# Side-chain changes in a minibinder against a nicotinate dehydrogenase subunit

Target sequence: MIIPFVLNGDLVYIDANPGERLVHILRRRFTLLSAREGCNSGRCGSCMVLMNDQPVPSCLVPVFQVKNNSVVTLEHFSKTDEYHDIITAFEEAGISMCGFCNAGKIFITHTLIRDNPRPTNDEIRAMFSGNMCRCTDIEDLINGVRKAAARRRRRHA

Starting binder sequence: GLSDEEAREKMFEIYRILYERYGVENIQPEIPPNPREAYRALVEHVKRNYPEAREALERLEREQ

Predicted starting complex, target first:
């Protein structure tokens, strides 16, 4: 099957078996290694990407589902001011970036603070409750997300 | 009920049935991060939007 989609801002075409996992296509065909296989169940966040601006676990997505959609990985998102504000906020909060769940923390934070510029602690907990890695204490993550939200608000002020 | 691995396996079997048997080229269910929730969302989406696949889907559900 020939599958057209926008990947990191570029229209691409791939010839793939429709049931191949998106995470494998990103890593093996495009060398986009920021998306990682971890738990293979969607919980750890290591395979997280944006599809049509929503965070999805790419290990649960068959590649044919991206047809005519937009996919963004950290390789592309890392060039944005939004990414840098999140990273700076996480560093100030002392959040360890172990390498395995970076995509999940970053993309969930991004979409949360994009849609809710002043999230409460409970709203942050809810967004990460089903999708947490174990490398970051939840209270540190809440602090980092709130700092990221404040930085984004100042950027848009 | 289903384990996370069993739910993922059932999801990919549904996708295979849709594209192999019913010629579905694009499908847009909700994809919650929990594989059991994602499986339920996929089943509901298929029953609503692909009624021709309902019998095959119901057979797969009974094989649990």
């Amino acid at each position: 099957m020939i599958i057209p989609f926008v990947l990191n801002g570029d229209l691409v075409y791939i010839d793939a078996n429709p049931g191949e996992r998106l995470v494998h296509i990103l890593r093996r065909r495009f060398t986009l290694l920021s998306a990682r296989e971890g738990c293979n169940s969607g919980r750890c966040g290591s395979c997280m990407v944006l599809m049509n601006d929503q965070p999805v676990p790419s290990c649960l997505v068959p590649v044919f589902q991206v047809k005519n959609n937009s996919v963004v990985t950290l390789e592309h998102f890392s060039k944005t001011d939004e990414y840098h504000d999140i990273i700076t906020a996480f560093e100030e909060a002392g959040i360890s970036m172990c390498g395995f769940c970076n995509a999940g923390k970053i993309f969930i934070t991004h979409t949360l603070i994009r849609d809710n510029p002043r999230p409460t602690n409970d709203e942050i907990r809810a967004m990460f409750s089903g999708n947490m890695c174990r490398c970051t204490d939840i209270e540190d993550l809440i602090n980092g997300v709130r700092k990221a939200a404040a930085r984004r608000r100042r950027r848009h002020a | 009920g289903l384990s996370d691995e069993e739910a993922r396996e059932k999801m990919f079997e549904i996708y295979r049935i849709l594209y192999e048997r019913y010629g579905v080229e694009n499908i847009q269910p909700e994809i919650p991060p929990n594989p059991r929730e994602a499986y339920r969302a996929l089943v509901e989406h298929v029953k609503r939007n692909y009624p021709e696949a309902r019998e095959a889907l119901e057979r797969l559900e009974r094989e649990q």

The target was the small FeS subunit of a Spirochaetota nicotinate dehydrogenase, or possibly one domain of it. The site combined strand residues such as Pro55 and Pro57, loop residues including Arg21, Arg43, Leu60 and Gly130, and helical Phe64 and Gln65.

All structures and binding effects here were computed, not measured. Each mutant was built on the best design so far, the template, beginning with a 64-residue binder that had no reliable pose. Changes always refer to the binder.

## Mutant 1: I27S, P32F

The binder carrying I27S and P32F was predicted to underperform the template. These loop changes removed a branched hydrocarbon and swapped a rigid proline for an aromatic ring. Neither design docked convincingly, so contacts offered no explanation.

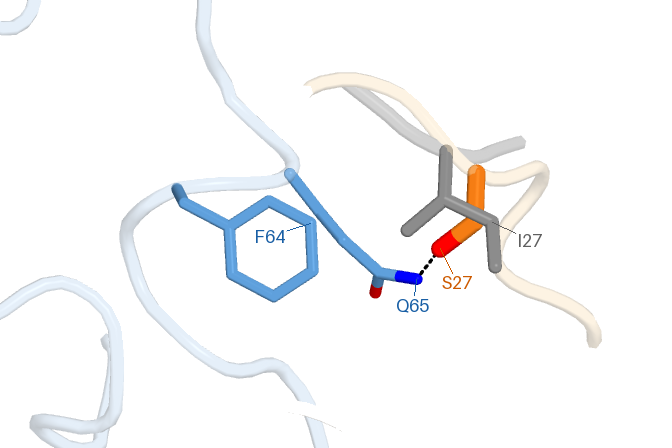
I27S near target Phe64 and Gln65, with the old side chain gray, the new one orange and target residues blue. Throughout, dashed lines are the polar contacts of just the one model drawn; the description keeps to bonds found in a majority of the models.

## Mutant 2: M11W, Y15L, N26S, P29L

M11W, Y15L, N26S and P29L together were predicted to reduce affinity. Two reshaped the first helix and two altered the following loop, again with no dependable pose to interpret.

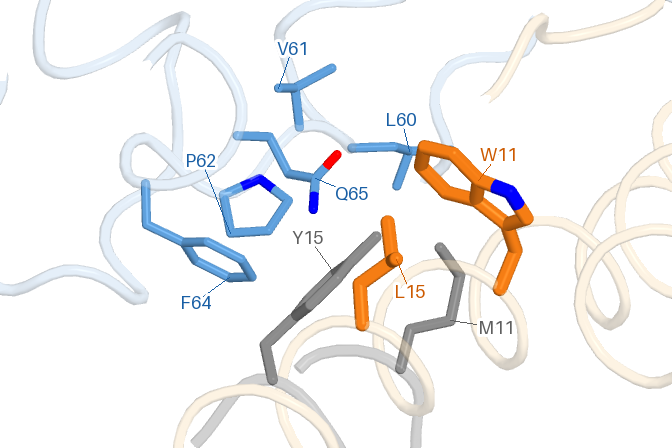
Y15L and M11W near target Leu60, Pro62 and Phe64.

## Mutant 3: M11I, Y19L, Q28T, P33A

After M11I, Y19L, Q28T and P33A, modelled binding rose sharply, and this became the template. A defined pose emerged. In the first helix, Leu19 nestled against target Met1, Pro18 and Phe64, a fittingly nonpolar patch, while Ile11 grazed Leu60. In the loop, Ala33 met target Gly130 and Thr28 had no stable partner. No single change could be credited.

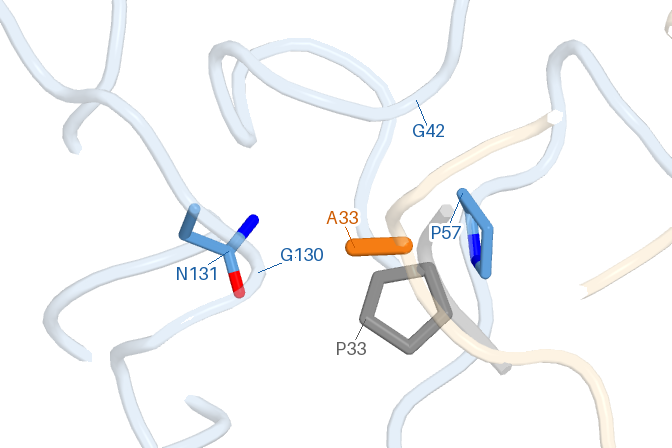
P33A near target Gly130 and Asn131.

## Mutant 4: L19E, I27R

L19E with I27R probably impaired binding severely. Leu19 had covered that nonpolar patch, and loop residue Ile27 had rested against target Gln65. The pose became uncertain, plausibly because charged groups are costly to bury.

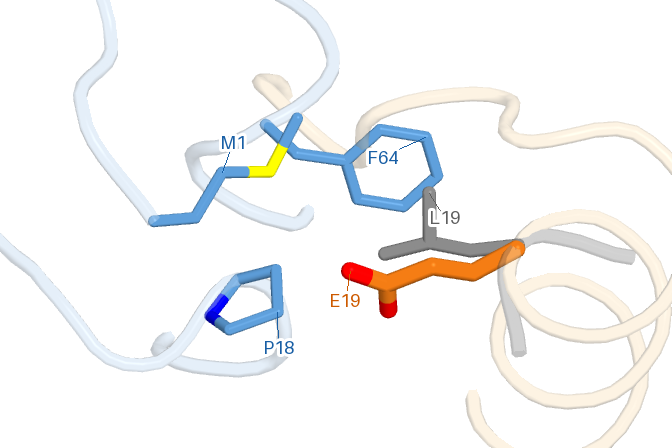
Overlay of L19E near target Met1, Pro18 and Phe64.

## Mutant 5: D4S, I11L, A33L, P35Y

The binder with D4S, I11L, A33L and P35Y fell far below the template in predicted binding and lost its defined pose. Serine could not replace Asp4's salt bridge to target Arg43. Larger residues may also have crowded Ala33's spot beside Gly130, or the pocket between Ser41, Arg43 and Leu60 where second-helix Pro35 had sat.

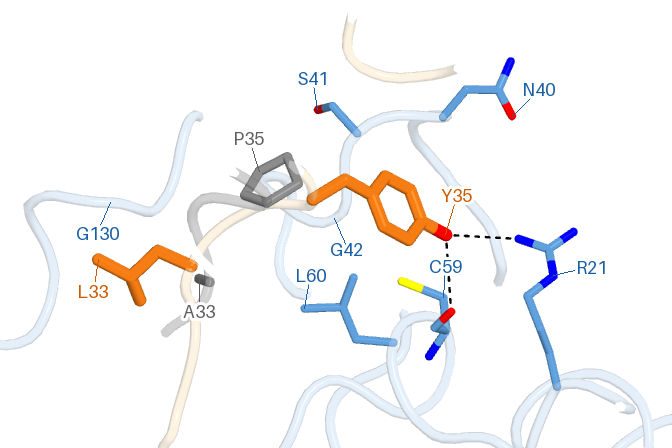
P35Y and A33L near target Ser41, Leu60 and Gly130.

## Mutant 6: F12L, P35W

F12L plus P35W was expected to cut affinity heavily, and no clear pose remained. First-helix Phe12 had spanned target Arg21, Leu60, Val61 and Pro62. Leucine offered less surface there, while tryptophan, like tyrosine before it, may have been too bulky at position 35.

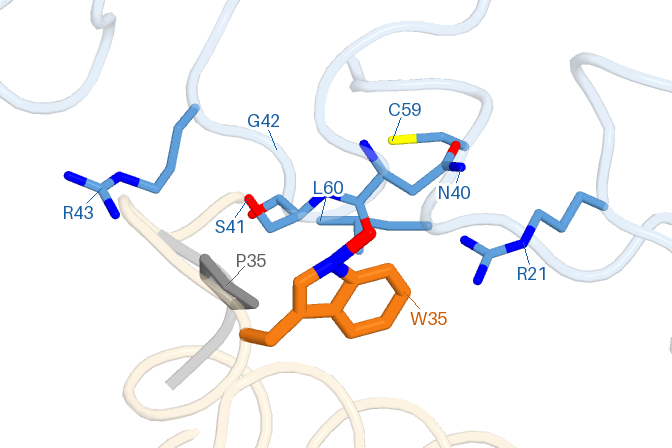
P35W near target Ser41, Arg43 and Leu60.

## Mutant 7: E6Q, E30A, A41V

With E6Q, E30A and A41V, computed binding moved upward, and all three were kept. Helical positions 6 and 41 had no lasting target contact before or after. In the loop, Ala30 brushed target Gln54 and Pro55, which glutamate had not done consistently. Nearby, Asn26 gained a hydrogen bond to target Asn69, while Thr28 touched Met51 and bonded to Gln65 through its backbone. Perhaps the loop settled closer.

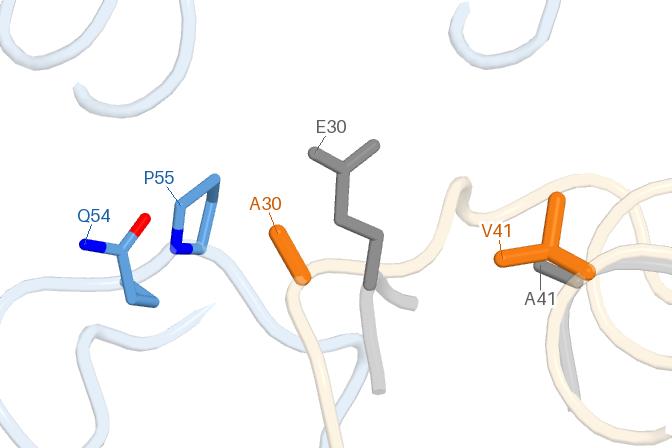
Overlay of E30A and A41V, with target Gln54 and Pro55.

## Mutant 8: Y15R, P29A

Y15R and P29A likely weakened binding greatly, leaving no reliable pose. Tyr15 had lain across target Pro62, Phe64 and Gln65, a surface presumably better suited to a ring than a flexible cation. Pro29 had only skimmed target Val56, but may have stiffened the loop.

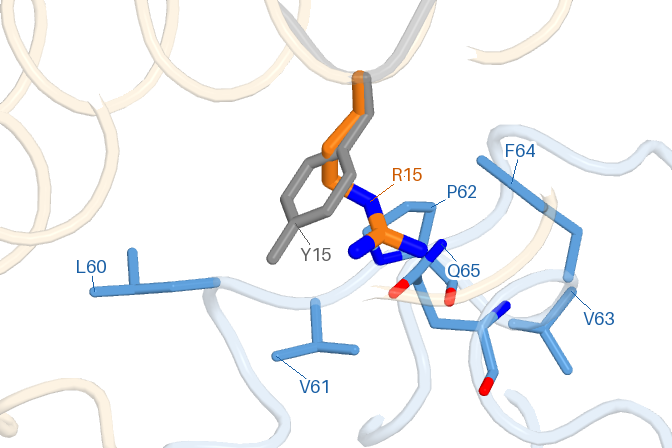
Overlay of Y15R near target Pro62, Phe64 and Gln65.

## Mutant 9: I31L

The I31L binder outperformed the template in the prediction and replaced it. Leucine kept isoleucine's packing against target Pro57 and added a backbone-to-backbone hydrogen bond with Pro55. Moving the side-chain branch outward may have let the two main chains approach.

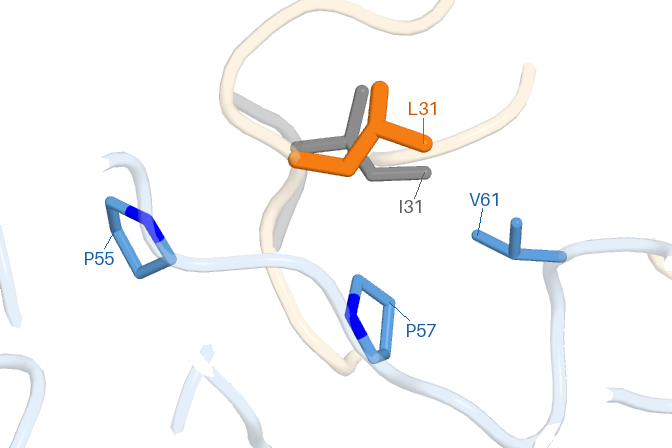
I31L near target Pro55, Pro57 and Val61.

## Mutant 10: D4E, Y15F, P32L, N34D

D4E, Y15F, P32L and N34D were predicted to lower affinity steeply, with no trustworthy pose. They lengthened the acid paired with target Arg43, removed Tyr15's hydroxyl, and altered two loop residues lying against target Gly130. Asn34 had also bonded to that glycine's backbone. Three changes looked conservative, but the culprit was not isolated.

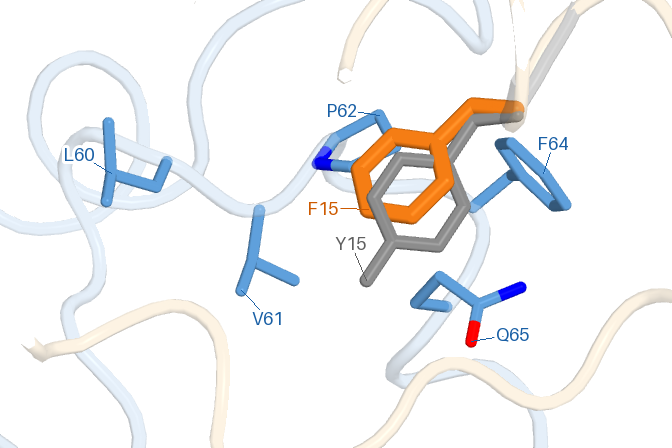
Overlay of Y15F near target Pro62, Phe64 and Gln65.

## Mutant 11: A30T

After A30T, modelled binding dropped a long way. Alanine had sat snugly on target Pro55, whereas threonine hardly reached it. The hydrogen bonds from binder Asn26, Thr28 and Leu31 to target Asn69, Gln65 and Pro55, respectively, disappeared, despite Arg8 gaining contact with target Arg21. The branched side chain probably displaced the loop.

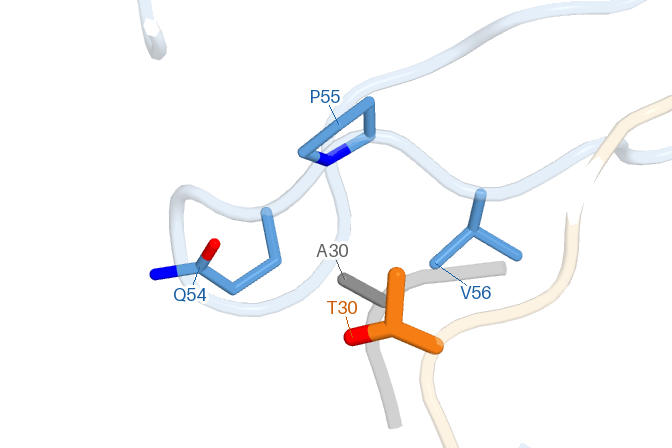
A30T near target Gln54, Pro55 and Val56.

## Mutant 12: D4E, I27A, A33P

D4E, I27A and A33P probably harmed binding badly, and the docking became uncertain. Ala33's backbone had hydrogen-bonded to target Gly130 and Asn131, and proline, rigid and lacking an amide hydrogen, might disrupt that arrangement. The changes also affected Asp4's salt bridge position and trimmed Ile27, whose backbone had bonded to target Gln65.

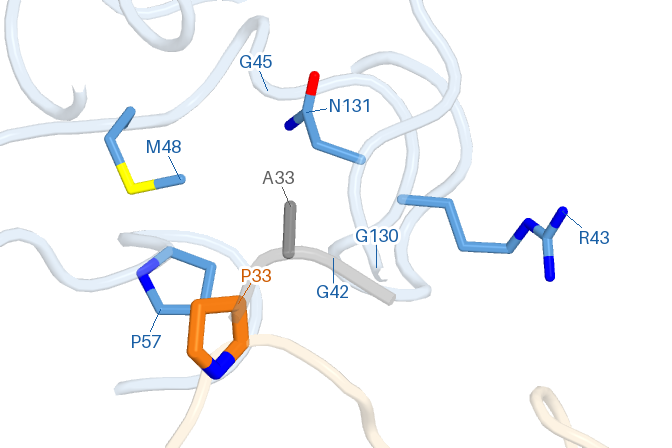
A33P near target Pro57, Gly130 and Asn131.

## Mutant 13: R8S

The R8S binder was predicted to trail the template by a wide margin. First-helix Arg8 had leaned on target Leu60, while serine instead hydrogen-bonded to target Arg21. That bond apparently could not compensate for losing the long side chain's packing.

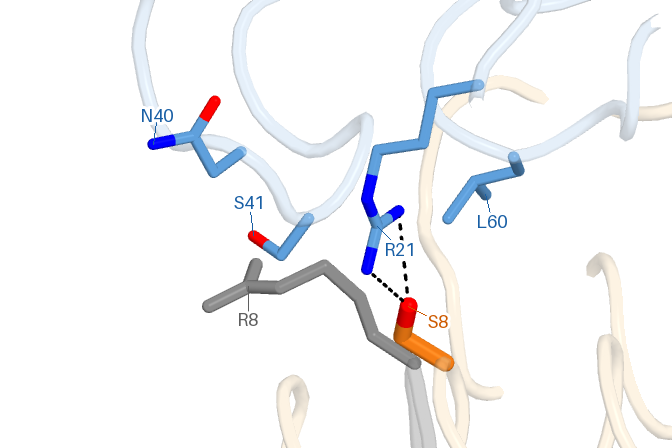
R8S near target Arg21 and Leu60.

## Mutant 14: E25I, E37A

E25I with E37A was predicted to enhance affinity, making this the template. Loop position 25 gave up a salt bridge to target Lys67 but kept its backbone bond to Gln65. Second-helix position 37 lost its faint contact with target Ser129 and Gly130. Meanwhile, binder Val24 gained packing against target Met1 and Phe64, which may have outweighed those losses.

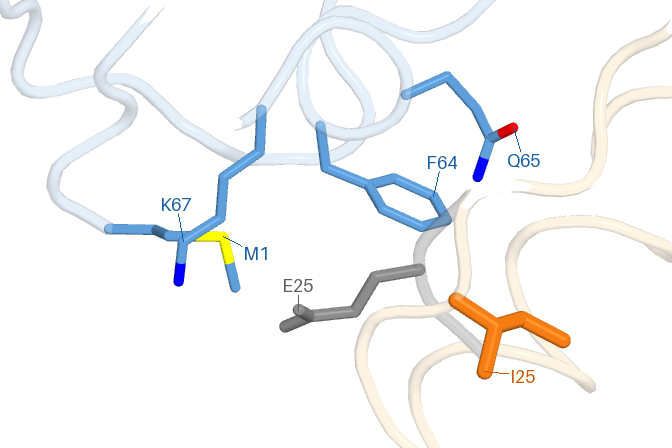
E25I near target Phe64, Gln65 and Lys67.

## Mutant 15: T28F, A33P

With T28F and A33P, computed binding plunged and no dependable pose was found. Thr28 had touched target Met51 and bonded to Gln65 through both backbone and side chain. Phenylalanine added bulk and removed the hydroxyl, while proline again threatened position 33's bonds to target Gly130 and Asn131.

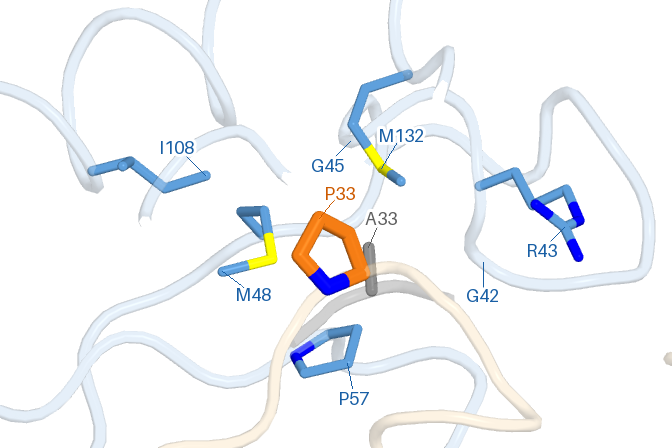
A33P near target Gly42, Pro57 and Met132.

## Mutant 16: R8M, F12W

R8M and F12W likely impaired binding substantially. Met8 kept contact with target Leu60, added Ser41 and removed a positive charge beside Arg21. Trp12 retained phenylalanine's partners. However, binder Ala33 and Asn34 lost their backbone bonds to the target's Gly130–Asn131 stretch, with Asn34 switching to Gly42. That shift may have cost more than small packing gains elsewhere repaid.

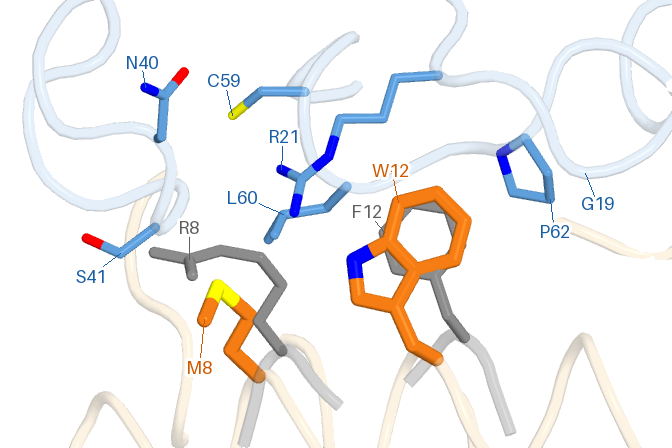
F12W and R8M near target Arg21, Leu60 and Pro62.

## Mutant 17: T28P

The T28P binder fell far short of the template in predicted binding, without a clear pose. Proline has neither a hydroxyl nor an amide hydrogen, so it probably broke Thr28's bonding to target Gln65 and may have bent the loop away from Met51.

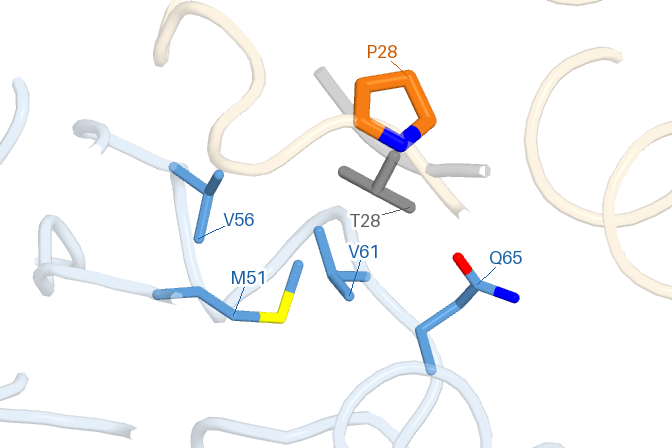
Overlay of T28P near target Met51 and Gln65.

## What the predictions favored

Mutant 14 was best overall, with a confidently modelled interface and far better predicted binding than the start. It carried E6Q, M11I, Y19L, E25I, Q28T, E30A, I31L, P33A, E37A and A41V.

Final sequence: GLSDEQAREKIFEIYRILLERYGVINITPALPANPRAAYRVLVEHVKRNYPEAREALERLEREQ

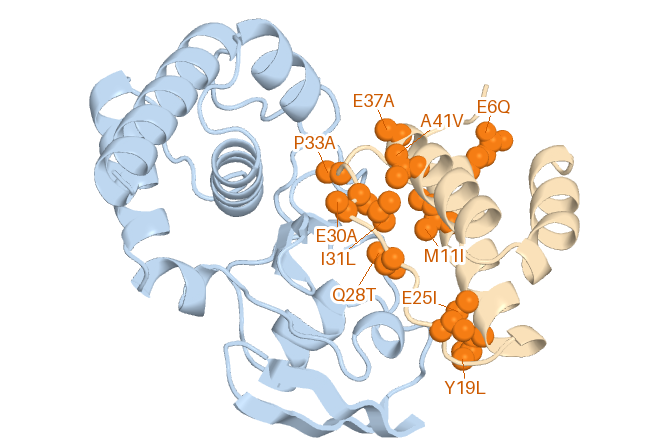
The final complex, with the target pale blue, the binder pale orange and side chains differing from the start as orange spheres.

The predictions favored rings at binder positions 12 and 15 and aliphatic residues at 19 and 24, covering the target's Leu60–Phe64 stretch, Met1 and Pro18. Asp4 paired with target Arg43, compact Pro35 met Leu60, and Arg8's long side chain reached Leu60 despite the like charge of nearby Arg21.

They also favored a close-fitting binder loop, hydrogen-bonded largely through its backbone: Ile25, Ile27 and Thr28 to target Gln65, Leu31 to Pro55, and Ala33 and Asn34 to Gly130. Single changes supported threonine over proline at 28, alanine over threonine at 30, leucine over isoleucine at 31 and arginine over serine at 8. On the weaker evidence of combined changes, the things to avoid were charge at 15, 19 or 27, proline at 33, and bulk at 28, 33 or 35.